# Antibody mutations at the interface with sulfur carrier protein ThiS

The starting design is an antibody Fv modelled against the bacterial sulfur carrier protein ThiS, with the target's C-terminal tail lying between the heavy and light variable domains. All structures and effects on binding are computational predictions rather than measurements.

Target: MKILLNNRSEFFDADCLTISEIMESKSFKFRMLVVRLNDKLVKKEDYDTTPVKEGDDLKIIHLVSGG

Starting design: VH: EVQLLESGGGLEQPGGSLRLSCVVSGFYPDIQTANWVRQAPGKGLEWVAIILLLINERYHADSVKGRFTISRDDSKNTLFLQMNNLRAEDTAVYYCTTGVPGSDSDIKVFWGQGTLVTVSS VL: DIVMTQSPLSLPVSPGEPASISCRSTQSLLDDGYNYLDWYLQKPGQSPQLLIYLASKRASGVPDRFSGSGSGTYFTLKISRVEAEDFGVYYCVQIHNFRSTFGQGTKLEIK

Co-folded model of the target and the binder:
Amino acid sequence: MKILLNNRSEFFDADCLTISEIMESKSFKFRMLVVRLNDKLVKKEDYDTTPVKEGDDLKIIHLVSGG
Amino acid sequence: EVQLLESGGGLEQPGGSLRLSCVVSGFYPDIQTANWVRQAPGKGLEWVAIILLLINERYHADSVKGRFTISRDDSKNTLFLQMNNLRAEDTAVYYCTTGVPGSDSDIKVFWGQGTLVTVSS
Amino acid sequence: DIVMTQSPLSLPVSPGEPASISCRSTQSLLDDGYNYLDWYLQKPGQSPQLLIYLASKRASGVPDRFSGSGSGTYFTLKISRVEAEDFGVYYCVQIHNFRSTFGQGTKLEIK
């Protein structure tokens, strides 16, 4: 599948992946506080069960600084 | 390496306006959030505003909400703080700050040198 | 907002002695196995610099005499042997949400 991840085109060799599976694939393990899938907030308890499919727009935003 | 340079501070009267700028150089596309933080003379640090650059969402401290607006220049690497209806309690050094993820779950955090805003009649 | 309370607010210490600073939050900062608390040092006349992130991880270039610990609502920064360059004001800050909040600061000063 081909998706937008943080405004960049990304290819994954699968028809569908969960948000958790994408995070593991990209090594996004720290400081992930905001996930939006097609402009809708996804809560952390839903990362393991929320599918991402061809053409989806996924944003994973890290809070990195203490300001 | 990311470098931040604030400007636009100065002396203003209560009710006046100032626009602060923060020029960001270096690895700008890796930056996902940016903040303004202020420090009144002899006092501690106070968060003012954040922008989530990927989704252009902005959040402001209650003390400045409705008066200050964080923004960015889409053509570049410049962040702004529009400060309207200034009050004496807004007198502070204003810092911009951001961070980038490093290797091995490391992070790097960058602060500008600060710009002084003085609000007095 | 999450309130951060530091103790002590002033800590006189001689070079070579240990120092310990605590920080408490009104809400747990533990989420997904991580504690979203950072420690900063502001030396006189300088911008703040990051010392510790995620409660216990040293930032790049920070000496190993600095260590952070704690979880949930109570956190500690320790300096095993204070050096001359360590004097200044230490801040804890929560980054558990977009509306970061700082502790009041702890001034580490020469005894």

Antibody residues carry the prefix H: (heavy) or L: (light) and are numbered sequentially along each chain. Residues without a prefix belong to the target.

The terminal G67 meets H:N35, H:V37, H:W47 and L:F102, while L:Y40 and L:S100 hydrogen-bond to the backbones of G66 and G67, respectively. Just before the tail, H:Q32 bonds to H62. Salt bridges join H:E57 to R36, L:D38 to R31, and L:D31 and L:D32 to K44. Each mutant is made from, and compared with, the parent sequence, meaning the best design so far.

## H:P101Q

H:P101Q is predicted to leave binding essentially unchanged and is not kept. In CDR-H3, proline only grazes V64. Glutamine also reaches S27, F30 and H62, but just as lightly. Elsewhere, H:T97 gains a hydrogen bond to the G66 backbone and L:Y34 loses contact with K29.

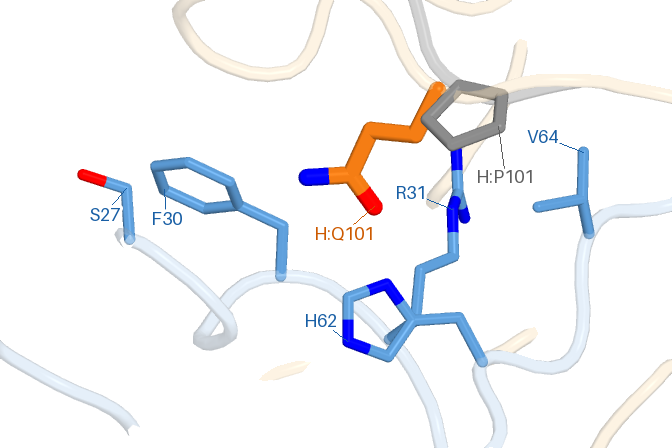
H:P101Q near S27, F30, R31, H62 and V64, with the old side chain gray, the new one orange and target residues blue. In every panel, a dashed line is a polar contact in that particular model; the text goes by what most predictions agree on, which may be fewer bonds.

## L:F98L

With L:F98L, predicted binding is about the same, so the parent sequence stays. This CDR-L3 position trades phenylalanine's contact with V34 for leucine's with L63, plausibly an even exchange of hydrophobic partners.

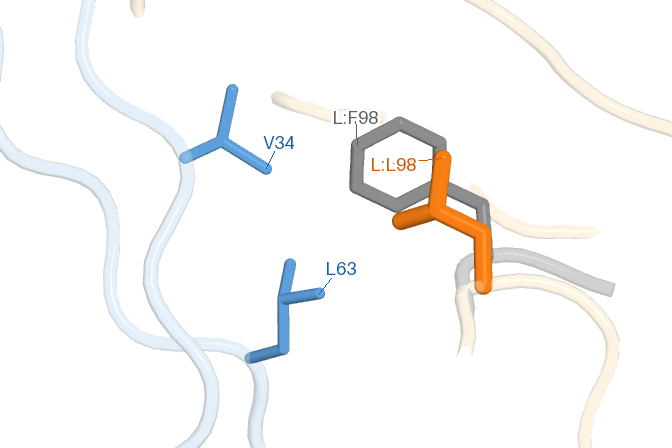
L:F98L beside V34 and L63.

## H:Q32M

H:Q32M is predicted neither to stabilize nor to destabilize the complex and is dropped. The CDR-H1 glutamine hydrogen-bonds to the backbone and side chain of H62, whereas methionine rests against I61 and H62. Added nonpolar contact may offset the loss of these bonds and of those from L:Y40 and L:S100 to the tail.

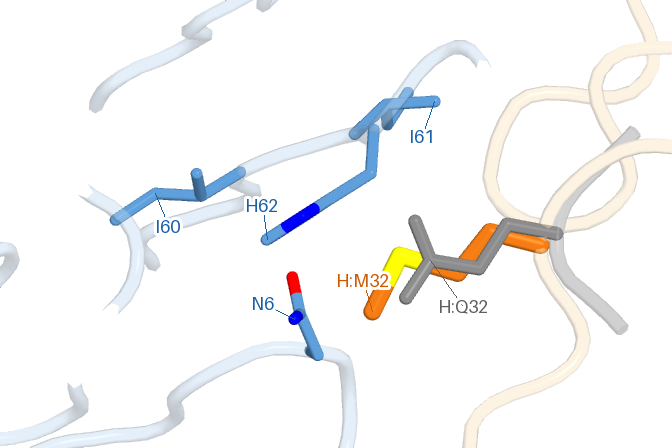
H:Q32M with N6, I60, I61 and H62.

## L:Y34F

No clear change in binding is predicted for L:Y34F, and tyrosine stays. Removing the hydroxyl in CDR-L1 removes a hydrogen bond to the K29 backbone, but the ring still lies against K29 and F30. That bond therefore appears dispensable.

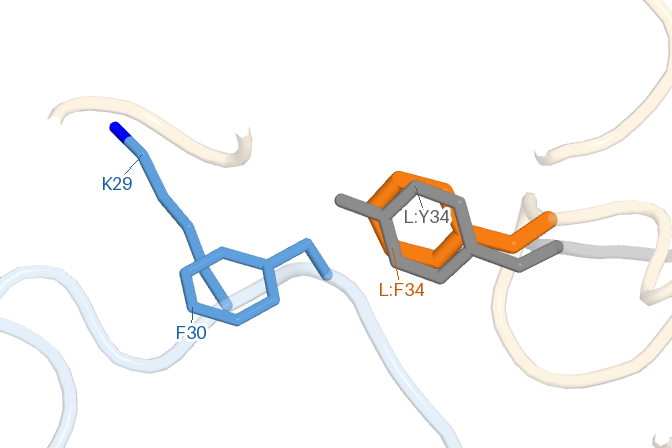
L:Y34F next to K29 and F30.

## L:F98V

L:F98V has little predicted effect on binding and is not retained. The smaller valine contacts L33 instead of V34, and L:L54 loses F30. Together with the leucine mutant, this suggests that the position tolerates hydrophobic side chains of several sizes.

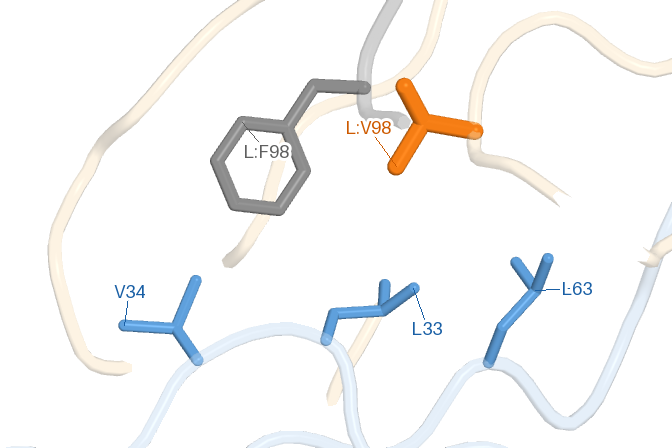
L:F98V with L33, V34 and L63.

## H:T33Y

H:T33Y leaves the predicted stability of the complex about level and is set aside. Threonine in CDR-H1 only brushes I61, H62 and V64. Tyrosine lies along H62, L63 and V64 and hydrogen-bonds to the V64 and S65 backbones. The contacts do not explain why this brings no gain.

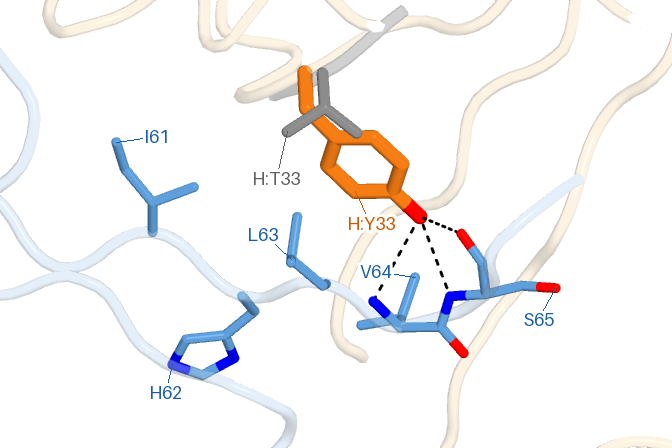
H:T33Y along the target segment from I61 to S65.

## H:P29W

Binding is predicted to stay much the same with H:P29W, which is not adopted. Proline and tryptophan at this CDR-H1 position both make only marginal contact with R8, so the large ring finds no new partner.

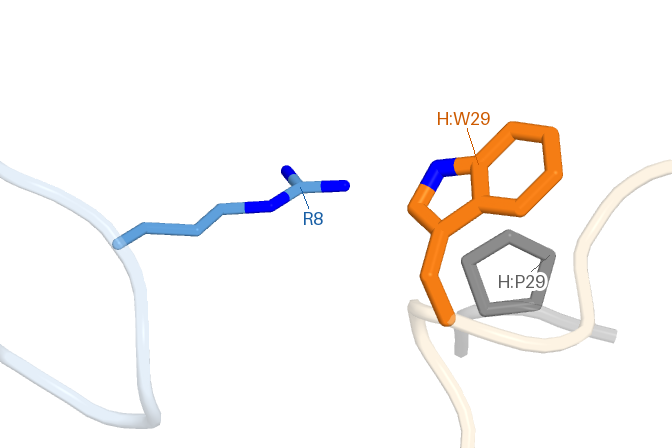
H:P29W near R8.

## H:S105F

The H:S105F mutant is predicted to bind about as well as the parent sequence, which stands. Serine in CDR-H3 contacts F30, and phenylalanine adds K29. Because L:Y34 loses K29 at the same time, one contact may simply replace another.

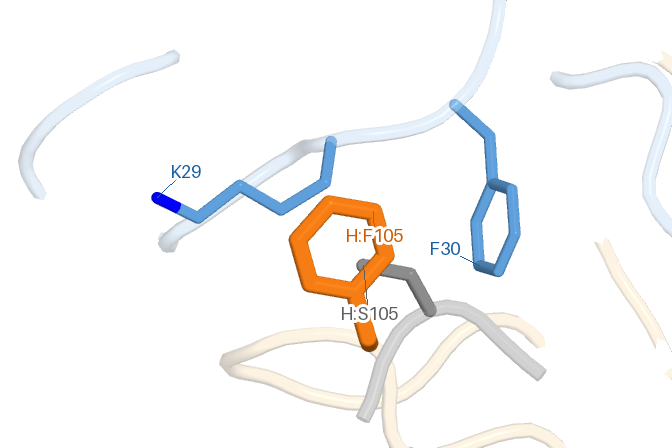
H:S105F beside K29 and F30.

## L:D32T

L:D32T is predicted to be neutral for binding and is not kept. Threonine gives up the CDR-L1 aspartate's salt bridge and only skims K44. Either the bridge contributes little, or new contacts of H:P29 with R8 and L:D38 with S65 compensate.

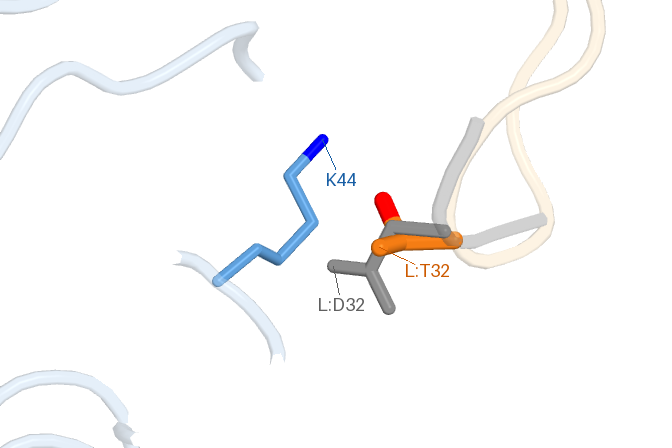
L:D32T next to K44.

## L:V93Y

L:V93Y is predicted to improve binding and enters the parent sequence. Valine in CDR-L3 touches G66, whereas tyrosine has no persistent target contact. Around it, H:T33 and H:N35 gain hydrogen bonds to the G67 and G66 backbones, respectively, while L:S100 loses its bond to G67. The benefit is probably indirect, arising from how the tail is seated.

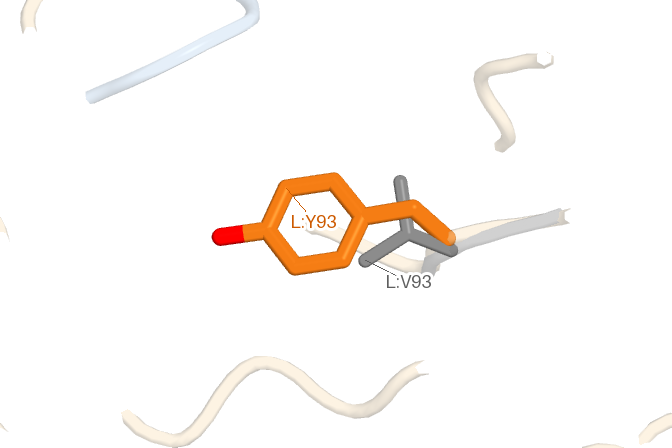
L:V93Y, with the old binder laid onto the new pose and no target residue close enough to draw.

## H:P29E + L:Y36F + L:F98N

Together, H:P29E + L:Y36F + L:F98N are predicted to impair binding and are discarded. In the current parent sequence, H:P29 contacts R8, which glutamate no longer does. L:F36 in CDR-L1 lies against R31 and M32 but lacks tyrosine's bond to the R31 backbone. Polar L:N98 gives up a hydrophobic contact with L33, and H:N35 loses its bond to G66. Any of these losses could contribute.

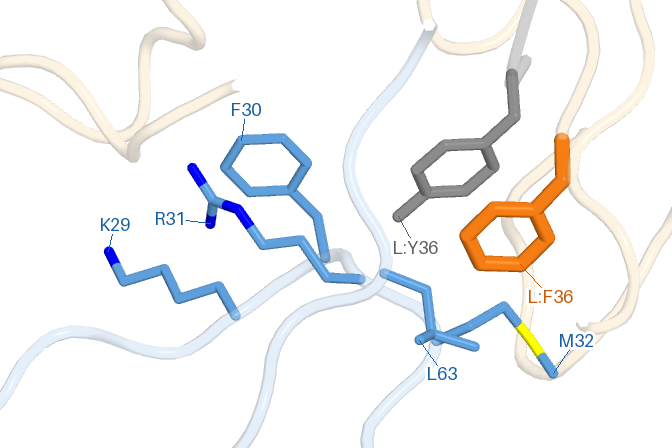
L:Y36F among K29, F30, R31, M32 and L63.

## H:D30M + H:I107Y + H:V109Q

H:D30M + H:I107Y + H:V109Q is predicted to destabilize the complex, so the parent sequence is retained. Methionine removes a CDR-H1 salt bridge to R8. In CDR-H3, tyrosine contacts R31 and V64 where isoleucine met F30 and S65, and glutamine bonds to the G66 backbone but loses valine's contact with S65. The bond from H:N35 to G66 also disappears. The lost charge pair and the altered packing around the tail are both plausible causes.

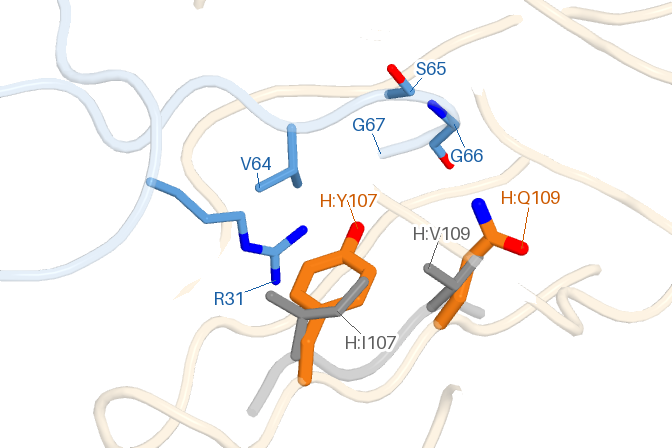
H:I107Y + H:V109Q with R31 and V64 through G67, the old binder laid onto the new pose.

## H:Q32E + H:I55W + L:N97L

The combination H:Q32E + H:I55W + L:N97L is predicted to stabilize the complex, and all three mutations are carried forward. In CDR-H2, isoleucine contacts only R36, whereas tryptophan spreads over V34, R36, K59, I60 and I61 and hydrogen-bonds to N6. H:E32 keeps the bonds to H62 and adds close contact with I61 and H62. L:L97 in CDR-L3 stays peripheral, as asparagine was.

The pose shifts, with H:E57 gaining a salt bridge to K59 and L:D32 losing its bridge to K44. A broad indole ring should suit this strand surface of hydrophobic residues and long basic side chains, but no mutant isolates its contribution.

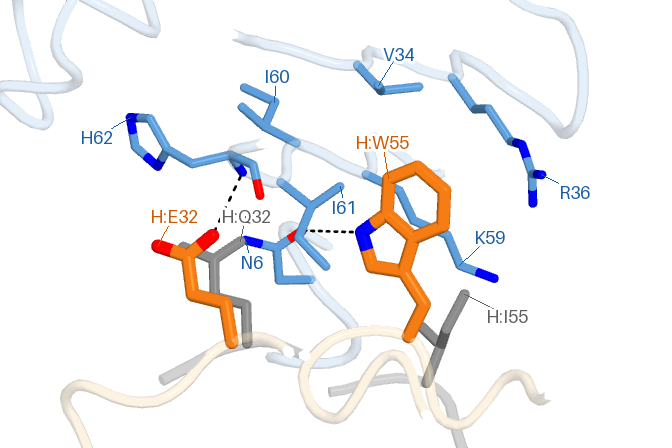
H:Q32E + H:I55W with N6, V34, R36 and K59 through H62, the old binder laid onto the new pose.

## H:Y59I + H:T97G + H:S105T

Impaired binding is predicted for H:Y59I + H:T97G + H:S105T, which is rejected. Glycine in CDR-H3 loses threonine's hydrogen bond to the G66 backbone and its close fit against G66 and G67. H:I59 in CDR-H2 drops a faint contact with R36, while H:T105 engages R31 more fully than serine. A looser hold on the tail is a reasonable explanation, although the mutations are not tested separately.

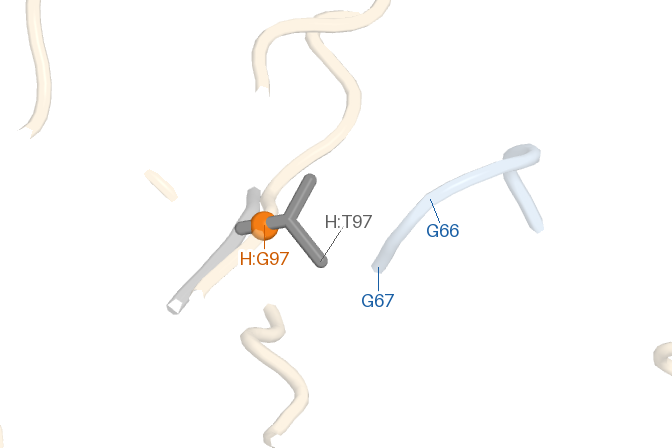
H:T97G beside G66 and G67.

## L:Y93N

L:Y93N is predicted to improve binding and is adopted. In the shifted pose, tyrosine lies against G67, which asparagine scarcely reaches. L:Y40 gains a hydrogen bond to the G66 backbone, H:V109 contacts G66, and H:W55 bonds to the I60 backbone. As with L:V93Y, direct contact diminishes while other residues gain bonds, suggesting that this position acts through its surroundings.

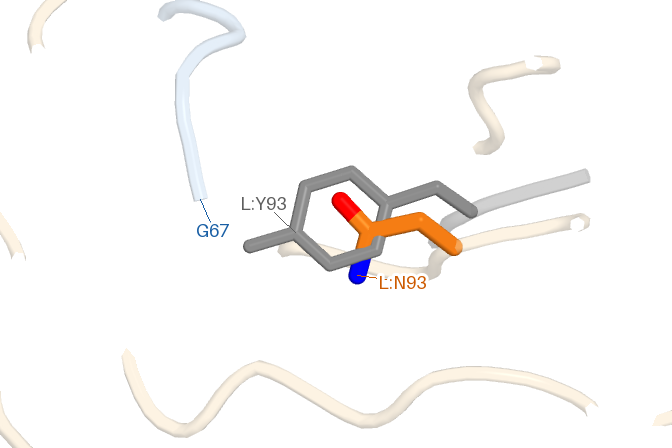
L:Y93N near G67.

## H:N35H

H:N35H is predicted to destabilize the complex severely, and asparagine stays. Histidine in CDR-H1 preserves the bond to the G66 backbone and the contact with G67, and also presses against G66. However, H:V37 loses G67, H:T33 loses I61, and H:W55 loses its bond to I60. The bulkier ring may crowd the tail pocket and displace the preceding strand.

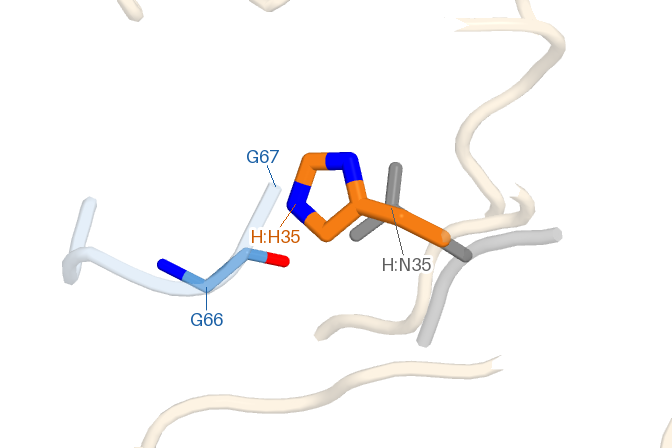
H:N35H with G66 and G67.

## H:P101F + H:I107M + L:D38P

H:P101F + H:I107M + L:D38P is predicted to impair binding and is not carried forward. Phenylalanine extends proline's contacts with H62 and V64 to K29, R31 and M32, while methionine keeps M32 and trades S65 for V64. Proline in CDR-L1 abolishes aspartate's hydrogen bond to S65. L:Y40 also loses its bond to G66, and L:K57 comes close to the like-charged R31. These polar costs may outweigh the added packing.

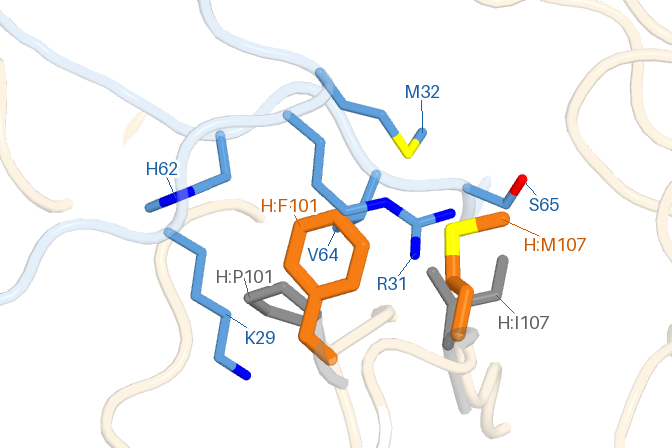
H:P101F + H:I107M among K29, R31, M32, H62, V64 and S65.

## L:D31Y

L:D31Y is predicted to stabilize the complex and is kept. By this stage the CDR-L1 aspartate has no lasting target contact. Tyrosine lightly touches L33, V34, L41, V42 and K43, and L:L97 settles against V34. An aromatic ring may suit this largely hydrophobic patch better than an unpaired charge.

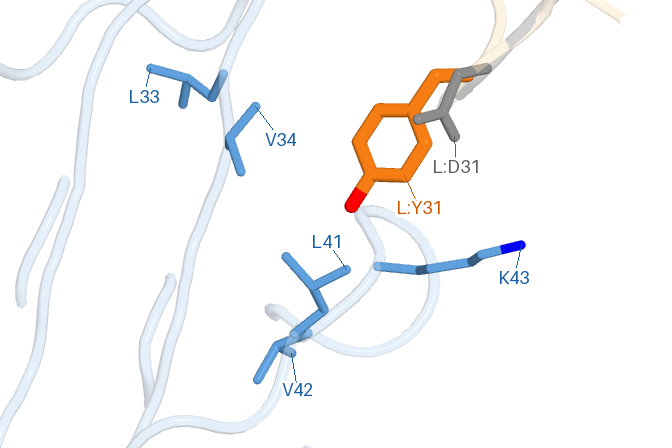
L:D31Y near L33, V34, L41, V42 and K43.

## L:V93N + H:Q32E + H:I55W + L:N97L + L:D31Y

The best design overall carries these five mutations, with L:V93N reached by way of tyrosine. Together they are predicted to improve binding greatly over the starting design, and the interface is modelled with confidence.

Final design: VH: EVQLLESGGGLEQPGGSLRLSCVVSGFYPDIETANWVRQAPGKGLEWVAIILLLWNERYHADSVKGRFTISRDDSKNTLFLQMNNLRAEDTAVYYCTTGVPGSDSDIKVFWGQGTLVTVSS VL: DIVMTQSPLSLPVSPGEPASISCRSTQSLLYDGYNYLDWYLQKPGQSPQLLIYLASKRASGVPDRFSGSGSGTYFTLKISRVEAEDFGVYYCNQIHLFRSTFGQGTKLEIK

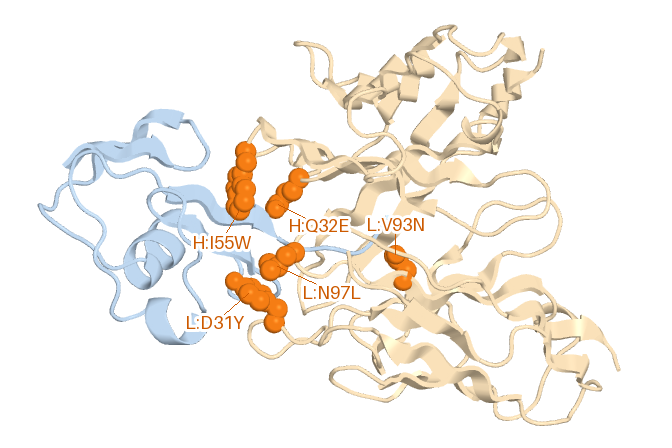
The final complex, with the target pale blue, the binder pale orange and side chains that differ from the start as orange spheres.

## What ThiS wants from a binder

The predictions favor a snug pocket for the tail. Because G66 and G67 have no side chains, recognition relies on shape and on hydrogen bonds to their backbone, supplied by H:N35, L:Y40 and L:S100. L:D38 bonds to S65, while H:V37, H:T97, H:V109 and L:F102 line the pocket. Compact, polar asparagine is the preferred residue among those tried at H:35 and L:93.

On the target's strands, the favored design combines a large aromatic residue at H:55, a hydrogen-bonding partner for H62 at H:32, and an acidic residue at H:57 facing R36 and K59. Aromatic or aliphatic side chains at L:31, L:97 and L:98 border the hydrophobic patch around V34.

The clearest substitution to avoid is histidine at H:35. Removing the tail-binding side chains of H:T97 or L:D38 also looks unfavorable, as does losing contact with R8 at H:29 or H:30, although this evidence comes only from combined mutations. Extra contact alone, as with aromatic residues at H:33 or H:105, brings no predicted gain, so each mutation is best judged by its effect on the whole interface, especially the tail.